# Binding the cysteine loop and neighbouring helices of TusA

A cysteine, set in a loop just ahead of a proline, is the landmark of this site on the sulfurtransferase TusA from Moraxellaceae. Beside it, two helices present a mixture of nonpolar and charged side chains. All structures and binding effects described here were predicted by computation, and none was measured in a laboratory.

Target sequence: MSQNTEQADKQTYEQTPNHTLDTKGLICPEPVMLLHKTIRKAAGGECIEVLATDPATTRDIPNFCRHLGHTLSLEQTLEDGSYRYLIIKKN

Starting sequence of the 92-residue minibinder: SSKELRYHVKMVLDFIIRKGREARRLRADPNSRPSDFRKLVRQTKRVVKTVKLVLDPKDKSVQRVLKLLNELIALLRMLVKEAEAKEAAQAQ

Here is the predicted structure of the unmutated complex.
């Protein structure tokens, strides 16, 4: 078994975003409301990247995904202290 | 859908409650300044813009939250004036 299988498995956890939504500087409820608008434009299975600075998004975005049935595939805090999310729209 | 609409209406109502609480805390704080209340005005006005962009303004529940947001803006503007008057009185 080659090293290529392990590298591919690690890379398959992060889907390349089809849409990017920049909400840096915005506060609740705006990031989630704008995400809703972006989700409406996306097709099922597409990946939406969200950038945010409001700490409330660490609660609100997971809750939005759970409530509406989308998959939160990545939640990370970047080096500058901002947040990055990858969301897969339900089929 | 009505599920998505209800979710966002609730988030806007929660925002209104939180800003009301923040305004009360600032009003009671002797160190608050007019700029603290002006920030709340700006934040609330931005939420009005986002509600109009994302939600259908012809929906009755959307119209109700817009009315509440505008009433909050009016209250916050009064608090800006109150804070400005206090600041002016202290400068005597």
């Amino acid at each position: 078994m080659s090293q290529n299988t392990e590298q591919a498995d690690k890379q398959t956890y992060e889907q390349t975003p089809n849409h990017t939504l920049d909400t840096k500087g915005l506060i609740c409820p705006e990031p989630v409301m704008l995400l809703h608008k972006t989700i409406r434009k996306a097709a099922g299975g597409e990946c939406i990247e969200v950038l945010a600075t409001d700490p409330a998004t660490t609660r609100d975005i997971p809750n939005f995904c759970r409530h509406l049935g989308h998959t939160l595939s990545l939640e990370q805090t970047l080096e500058d202290g901002s947040y990055r999310y990858l969301i897969i729209k339900k089929n | 859908s009505s599920k998505e609409l209800r979710y966002h209406v609730k988030m806007v109502l929660d925002f209104i409650i939180r800003k009301g609480r923040e305004a009360r805390r600032l009003r009671a704080d002797p160190n608050s300044r007019p700029s603290d209340f002006r920030k709340l005005v700006r934040q609330t006005k931005r939420v009005v813009k986002t509600v109009k962009l994302v939600l259908d303004p012809k929906d009755k529940s959307v119209q109700r939250v817009l009315k509440l947001l505008n009433e909050l803006i009016a209250l916050l503007r009064m608090l800006v004036k109150e804070a400005e008057a206090k600041e002016a009185a202290q400068a005597q």

The binder met the target with its first two helices and the loop after the second. In each round, mutations were made in the best design so far, called the template, and the variant was compared with it.

## Round 1: Met11Trp

When Met11Trp was introduced into the starting design, predicted binding declined. Met11, in the binder's first helix, had lain against the target's Pro29, Val32 and Asp60. Tryptophan kept the nonpolar partners but lost Asp60, suggesting that a rigid indole followed this surface less well than a flexible chain. Methionine was retained.

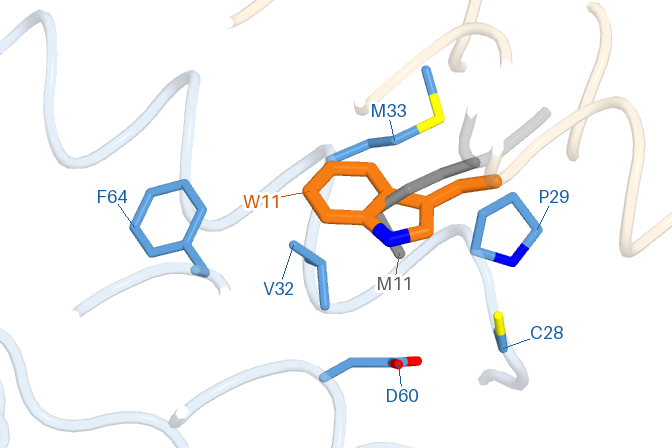
Met11Trp near the target's Pro29, Val32 and Asp60, with the old side chain gray, the new one orange and target residues blue. Here and below, any dashes link polar atoms that lie close in one sampled model; the text follows the consensus of the predictions, so the two can differ.

## Round 2: Glu4Ser/His8Arg/Val47Met/Val54Thr

For the Glu4Ser/His8Arg/Val47Met/Val54Thr variant, computed affinity fell sharply. In the first helix, Ser4 lost most of the glutamate's contact with the target's His36 and Leu68. Arg8 gave up the histidine's hydrogen bond to His36 and its packing against Val32 and Met33, and brought positive charge near the target's Arg40.

In the second helix, Met47 added contact with the target's Glu30, while Thr54 kept Lys37 but left Met33 and His36. The damage could not be assigned to any one mutation, and all were discarded.

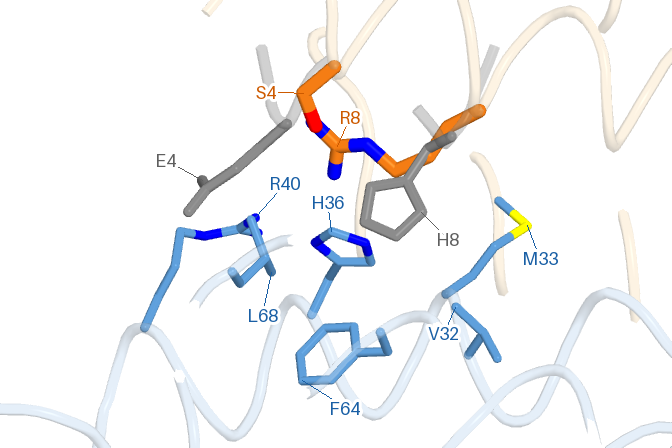
His8Arg and Glu4Ser beside the target's Val32, Met33, His36, Arg40 and Leu68.

## Round 3: Tyr7Phe/Thr50Asn/Val51Ala/Leu53Val

With Tyr7Phe/Thr50Asn/Val51Ala/Leu53Val, interaction with the target was predicted to be disfavoured. Phe7, in the first helix, lacked the tyrosine's hydrogen bond to the backbone of the target's Phe64, but lay against Asn63, Phe64 and His67.

In the second helix, Asn50 preserved a hydrogen bond to the target's Glu30 while losing Leu34, Ala51 scarcely reached Met33, and Val53 still met Lys37. The binder's Arg46 also lost the target's Leu26. Thinner packing along this helix was a plausible cause, and the template stayed unchanged.

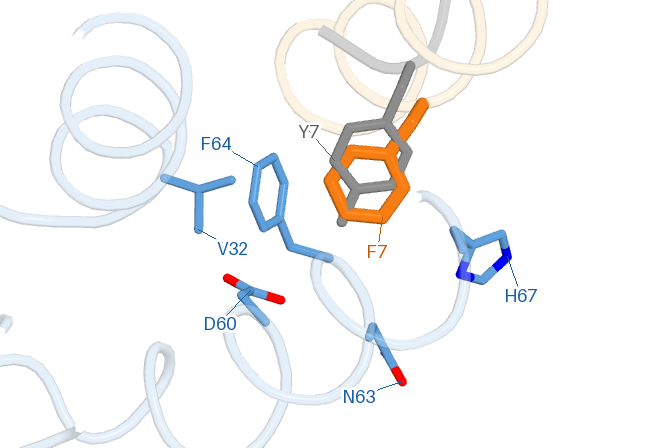
Tyr7Phe with the target's Asn63, Phe64 and His67.

## Round 4: Tyr7Phe/Asn31Lys

In this binder, Tyr7Phe/Asn31Lys boosted predicted binding. Phe7 again traded a hydrogen bond for broader packing against the target's Asn63, Phe64 and His67. Binder position 31, in a loop, had no lasting target contact with either side chain. The phenyl ring was therefore the likelier contributor, although neither mutation was tested alone. Both entered the template.

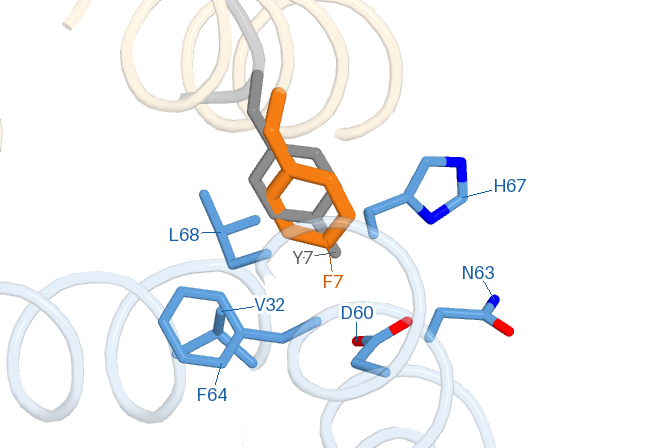
Tyr7Phe among the target's Val32, Asn63, Phe64, His67 and Leu68.

## Round 5: Leu53Tyr

When Leu53Tyr was introduced into the template, modelled binding held steady. Leu53, in the binder's second helix, had rested on the target's Lys37. Tyrosine kept that contact, reached Leu34 and made a hydrogen bond from its own backbone to Lys37. The position evidently had room for a ring, but the added contacts brought no clear benefit, and leucine stayed.

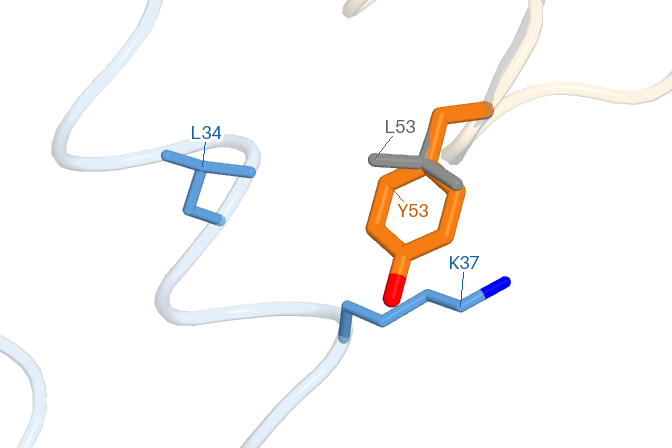
Leu53Tyr beside the target's Leu34 and Lys37.

## Round 6: Phe7Leu

For the Phe7Leu variant, predicted affinity was about the same. Leucine kept the target's Phe64 but lost Asn63 and His67, and the binder's neighbouring His8 slipped out of contact with Phe64. A nonpolar side chain against Phe64 seemed sufficient at position 7, whether aromatic or not. The template kept phenylalanine.

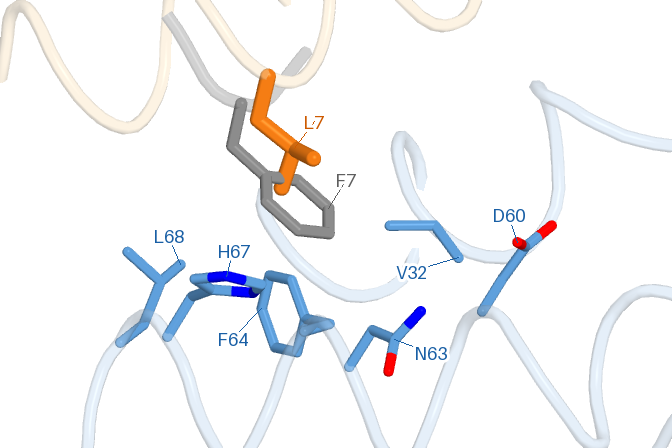
Phe7Leu facing the target's Asn63, Phe64 and His67.

## Round 7: Val54Leu

With Val54Leu, the modelled interaction was strongly disfavoured. Val54, at the end of the binder's second helix, had fitted against the target's Met33 and His36, with its backbone hydrogen-bonded to Arg40. Leucine touched Met33 and Lys37 but lost His36 and that bond.

The binder's Thr50 also lost the target's Leu34, and its Val51 lost Met33. One extra methylene may thus have eased the helix away from a closely fitting surface. Valine was retained.

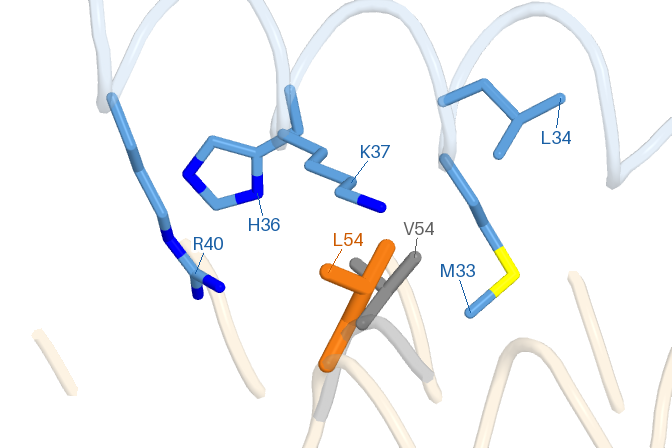
Val54Leu with the target's Met33, His36, Lys37 and Arg40.

## Round 8: Val54Thr/Leu55Tyr

Val54Thr/Leu55Tyr greatly reduced predicted binding. Thr54 only grazed the target's Met33 and His36, and the backbone bond to Arg40 was gone. Tyr55, in the following loop, lay on Met33 as leucine had, while the binder's Leu53 lost the target's Lys37. Threonine resembles valine in shape, so its hydroxyl may have been ill suited to this spot, but the tyrosine could have shared the blame. Neither was kept.

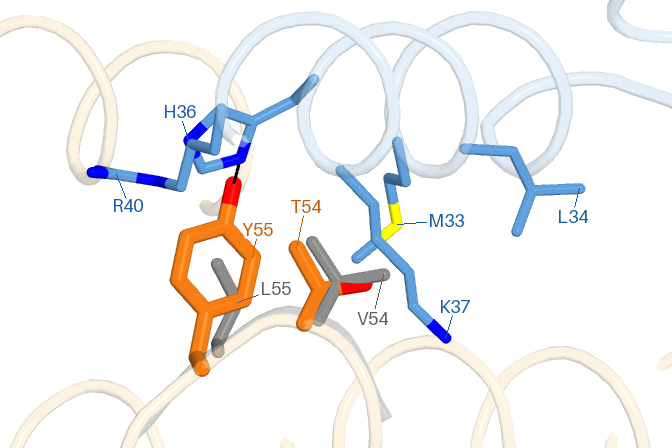
Val54Thr and Leu55Tyr near the target's Met33, His36, Lys37 and Arg40.

## Round 9: Thr50Val

When Thr50Val was introduced into the template, predicted binding improved. Thr50, in the binder's second helix, had hydrogen-bonded to the target's Glu30 and touched Met33 and Leu34. Valine gave up Glu30 and kept the nonpolar pair. A hydrogen bond at an interface must repay the cost of stripping water from its partners, and here a methyl group apparently served better than a hydroxyl. Val50 was carried forward.

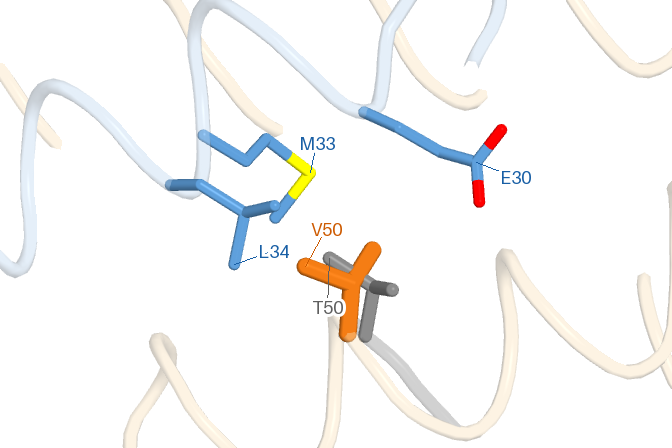
Thr50Val against the target's Glu30, Met33 and Leu34.

## Round 10: Lys60Pro

For the Lys60Pro variant, computed affinity was essentially unchanged. Neither side chain at this position in the binder's third helix made lasting contact with the target, which probably explained the tolerance. Elsewhere, the binder's Arg18 came near the target's like-charged Arg59, and its Lys3 lost Leu68, with no evident net effect. Lysine stayed.

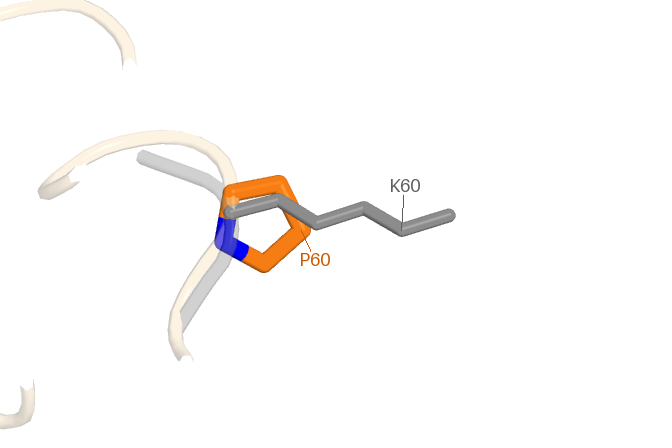
Lys60Pro, with no target residue close enough to be drawn.

## Round 11: Leu55Lys

With Leu55Lys, interaction was predicted to be heavily disfavoured. Leu55, in the loop after the binder's second helix, had rested on the target's Met33. Lysine abandoned that contact and placed a positive charge near the target's Arg40, while the binder's Lys3 lost Leu68. Lost nonpolar packing and charge repulsion probably acted together, and the mutation was dropped.

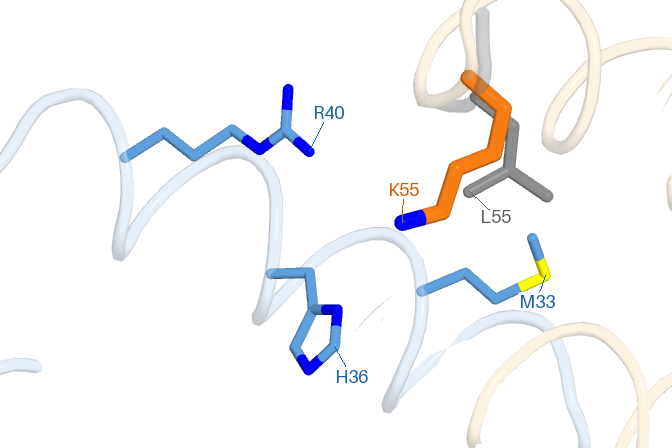
Leu55Lys near the target's Met33, His36 and Arg40.

## Round 12: Leu53Lys

In this binder, Leu53Lys reduced modelled binding. Where leucine had rested on the target's Lys37, the new lysine only brushed Leu34 and Lys37. The binder's Arg46 and Val54 also lost packing against the target's Glu30 and Lys37, respectively. Since tyrosine had been tolerated here, positive charge facing another lysine was a likelier problem than size. The template kept leucine.

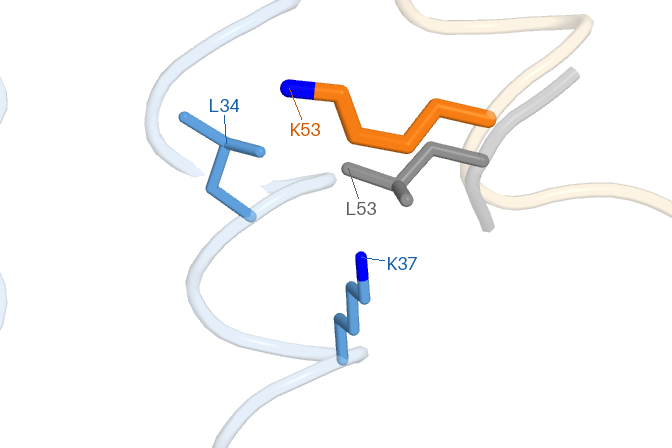
Leu53Lys beside the target's Leu34 and Lys37.

## Round 13: Arg46Ser

When Arg46Ser was introduced, predicted binding declined. Arg46, in the binder's second helix, had formed a salt bridge with the target's Glu30 and laid its long chain against Leu26 and Glu30. Serine offered only a hydrogen bond to Glu30, which apparently could not replace the combination of charge and reach. Arginine was retained.

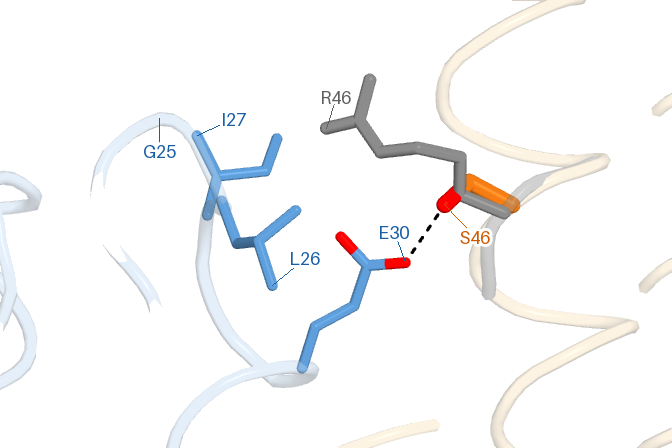
Arg46Ser with the target's Leu26, Ile27 and Glu30.

## Round 14: Met11Arg/Gln43Ile/Leu53Glu/Leu75Ala

For the Met11Arg/Gln43Ile/Leu53Glu/Leu75Ala variant, computed affinity improved. In the first helix, Arg11 left the target's Pro29 and Val32, lay against Cys28 and formed a salt bridge with Asp60. In the second, Glu53 formed a salt bridge with the target's Lys37, and Ile43 replaced glutamine with a nonpolar partner for Ile27. Position 75, in the third helix, made no lasting target contact before or after.

Complementary charge was a reasonable explanation, consistent with the predicted penalty for lysine at position 53, but no mutation was isolated. All four entered the template.

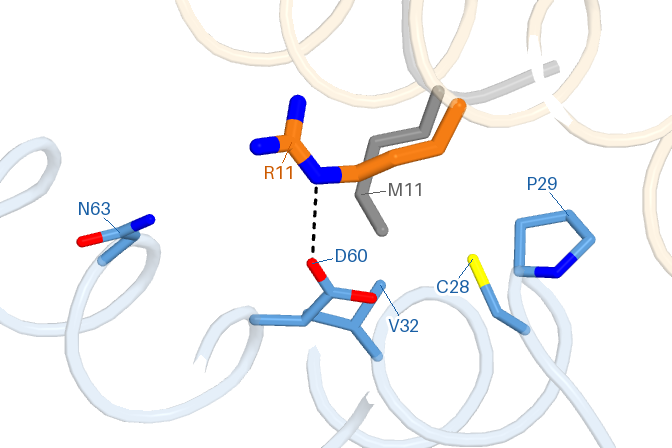
Met11Arg among the target's Cys28, Pro29, Val32 and Asp60.

## Round 15: Arg46Val/Val47Glu

With Arg46Val/Val47Glu, the predicted interaction was strongly disfavoured. Val46 touched the target's Pro29 and Glu30 but lost Leu26 and the salt bridge. Glu47 kept Pro29 but left Glu30, so the helix now offered negative charge in place of positive to an acidic neighbourhood.

The binder shifted on the target. Its Arg11 lost the bridge to Asp60, its His8 left Val32 and Met33, and its Lys3 and Arg18 approached the target's like-charged Lys90 and Arg59. A new bridge from the binder's Glu4 to Arg40 evidently did not compensate. Both mutations were discarded.

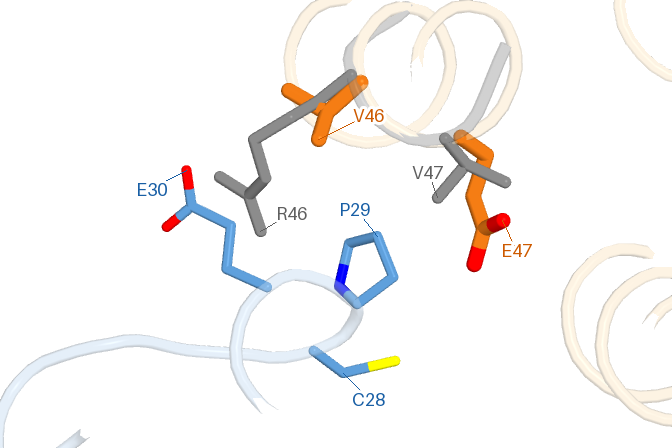
Arg46Val and Val47Glu near the target's Cys28, Pro29 and Glu30, with the old binder laid onto the new pose.

## Round 16: Val50Trp/Val54Trp

Val50Trp/Val54Trp sharply reduced modelled binding. Trp50 kept the target's Met33 but lost Leu34. Trp54 lay against Lys37 and Arg40, without Met33 or the backbone hydrogen bond. Elsewhere, the binder's His8 lost the target's Val32 and Met33, and its Arg46 lost Leu26. The large rings probably held the surfaces apart, though their separate effects were unknown. Both valines stayed.

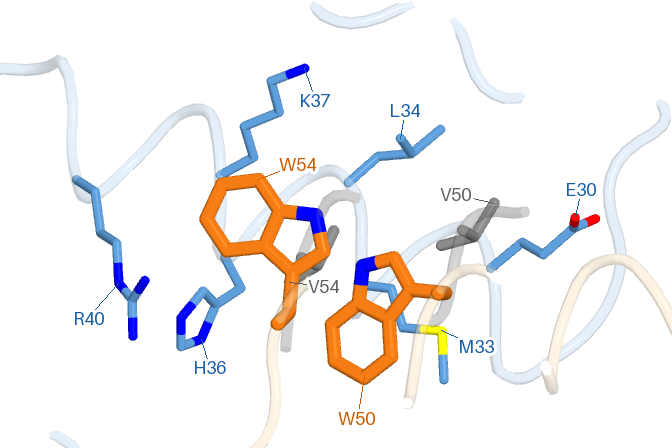
Val50Trp and Val54Trp facing the target's Met33, Leu34, Lys37 and Arg40.

## The resulting design

The best design was the round 14 variant, carrying Tyr7Phe/Met11Arg/Asn31Lys/Gln43Ile/Thr50Val/Leu53Glu/Leu75Ala. It was predicted to bind far better than the starting design, and its interface was modelled with confidence.

Final sequence: SSKELRFHVKRVLDFIIRKGREARRLRADPKSRPSDFRKLVRITKRVVKVVKEVLDPKDKSVQRVLKLLNELIAALRMLVKEAEAKEAAQAQ

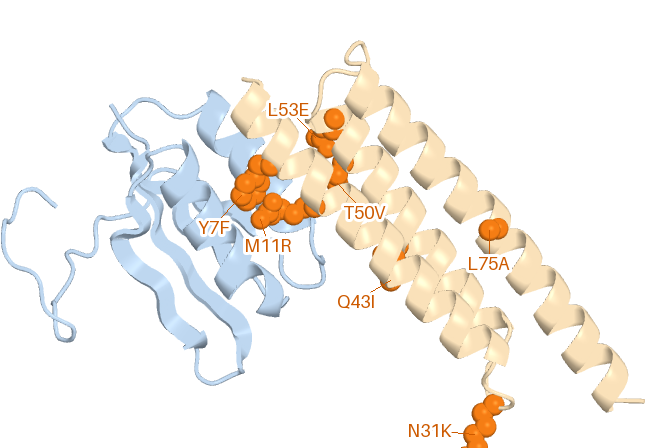
The whole final complex, with the target pale blue, the binder pale orange and the side chains that differ from the start as orange spheres.

## What the target wants from a binder

The predictions favoured close, largely nonpolar packing around the target's Met33, supplied by the binder's His8, Val50, Val51, Val54 and Leu55. Valine was preferred to threonine at position 50, and every variant that replaced Val54 fared much worse. His8 also hydrogen-bonded to the target's His36. Either phenylalanine or leucine served at position 7 against the target's Phe64, while the binder's Phe15, Val47 and Ile43 covered Pro29 and Ile27.

Around this core, the favoured design matched charges, pairing binder Arg46 with target Glu30, Arg11 with Asp60, and Glu53 with Lys37. Only Arg46 had the support of a mutation tested alone, as the other two arrived in a group.

The predictions argued against extra bulk at position 54, tryptophan at 11 and shortening Arg46, and less directly against bulk at 50 and an acid at 47. They also disfavoured positive charge at binder positions 53 and 55, where it faced the target's own Lys37 and Arg40.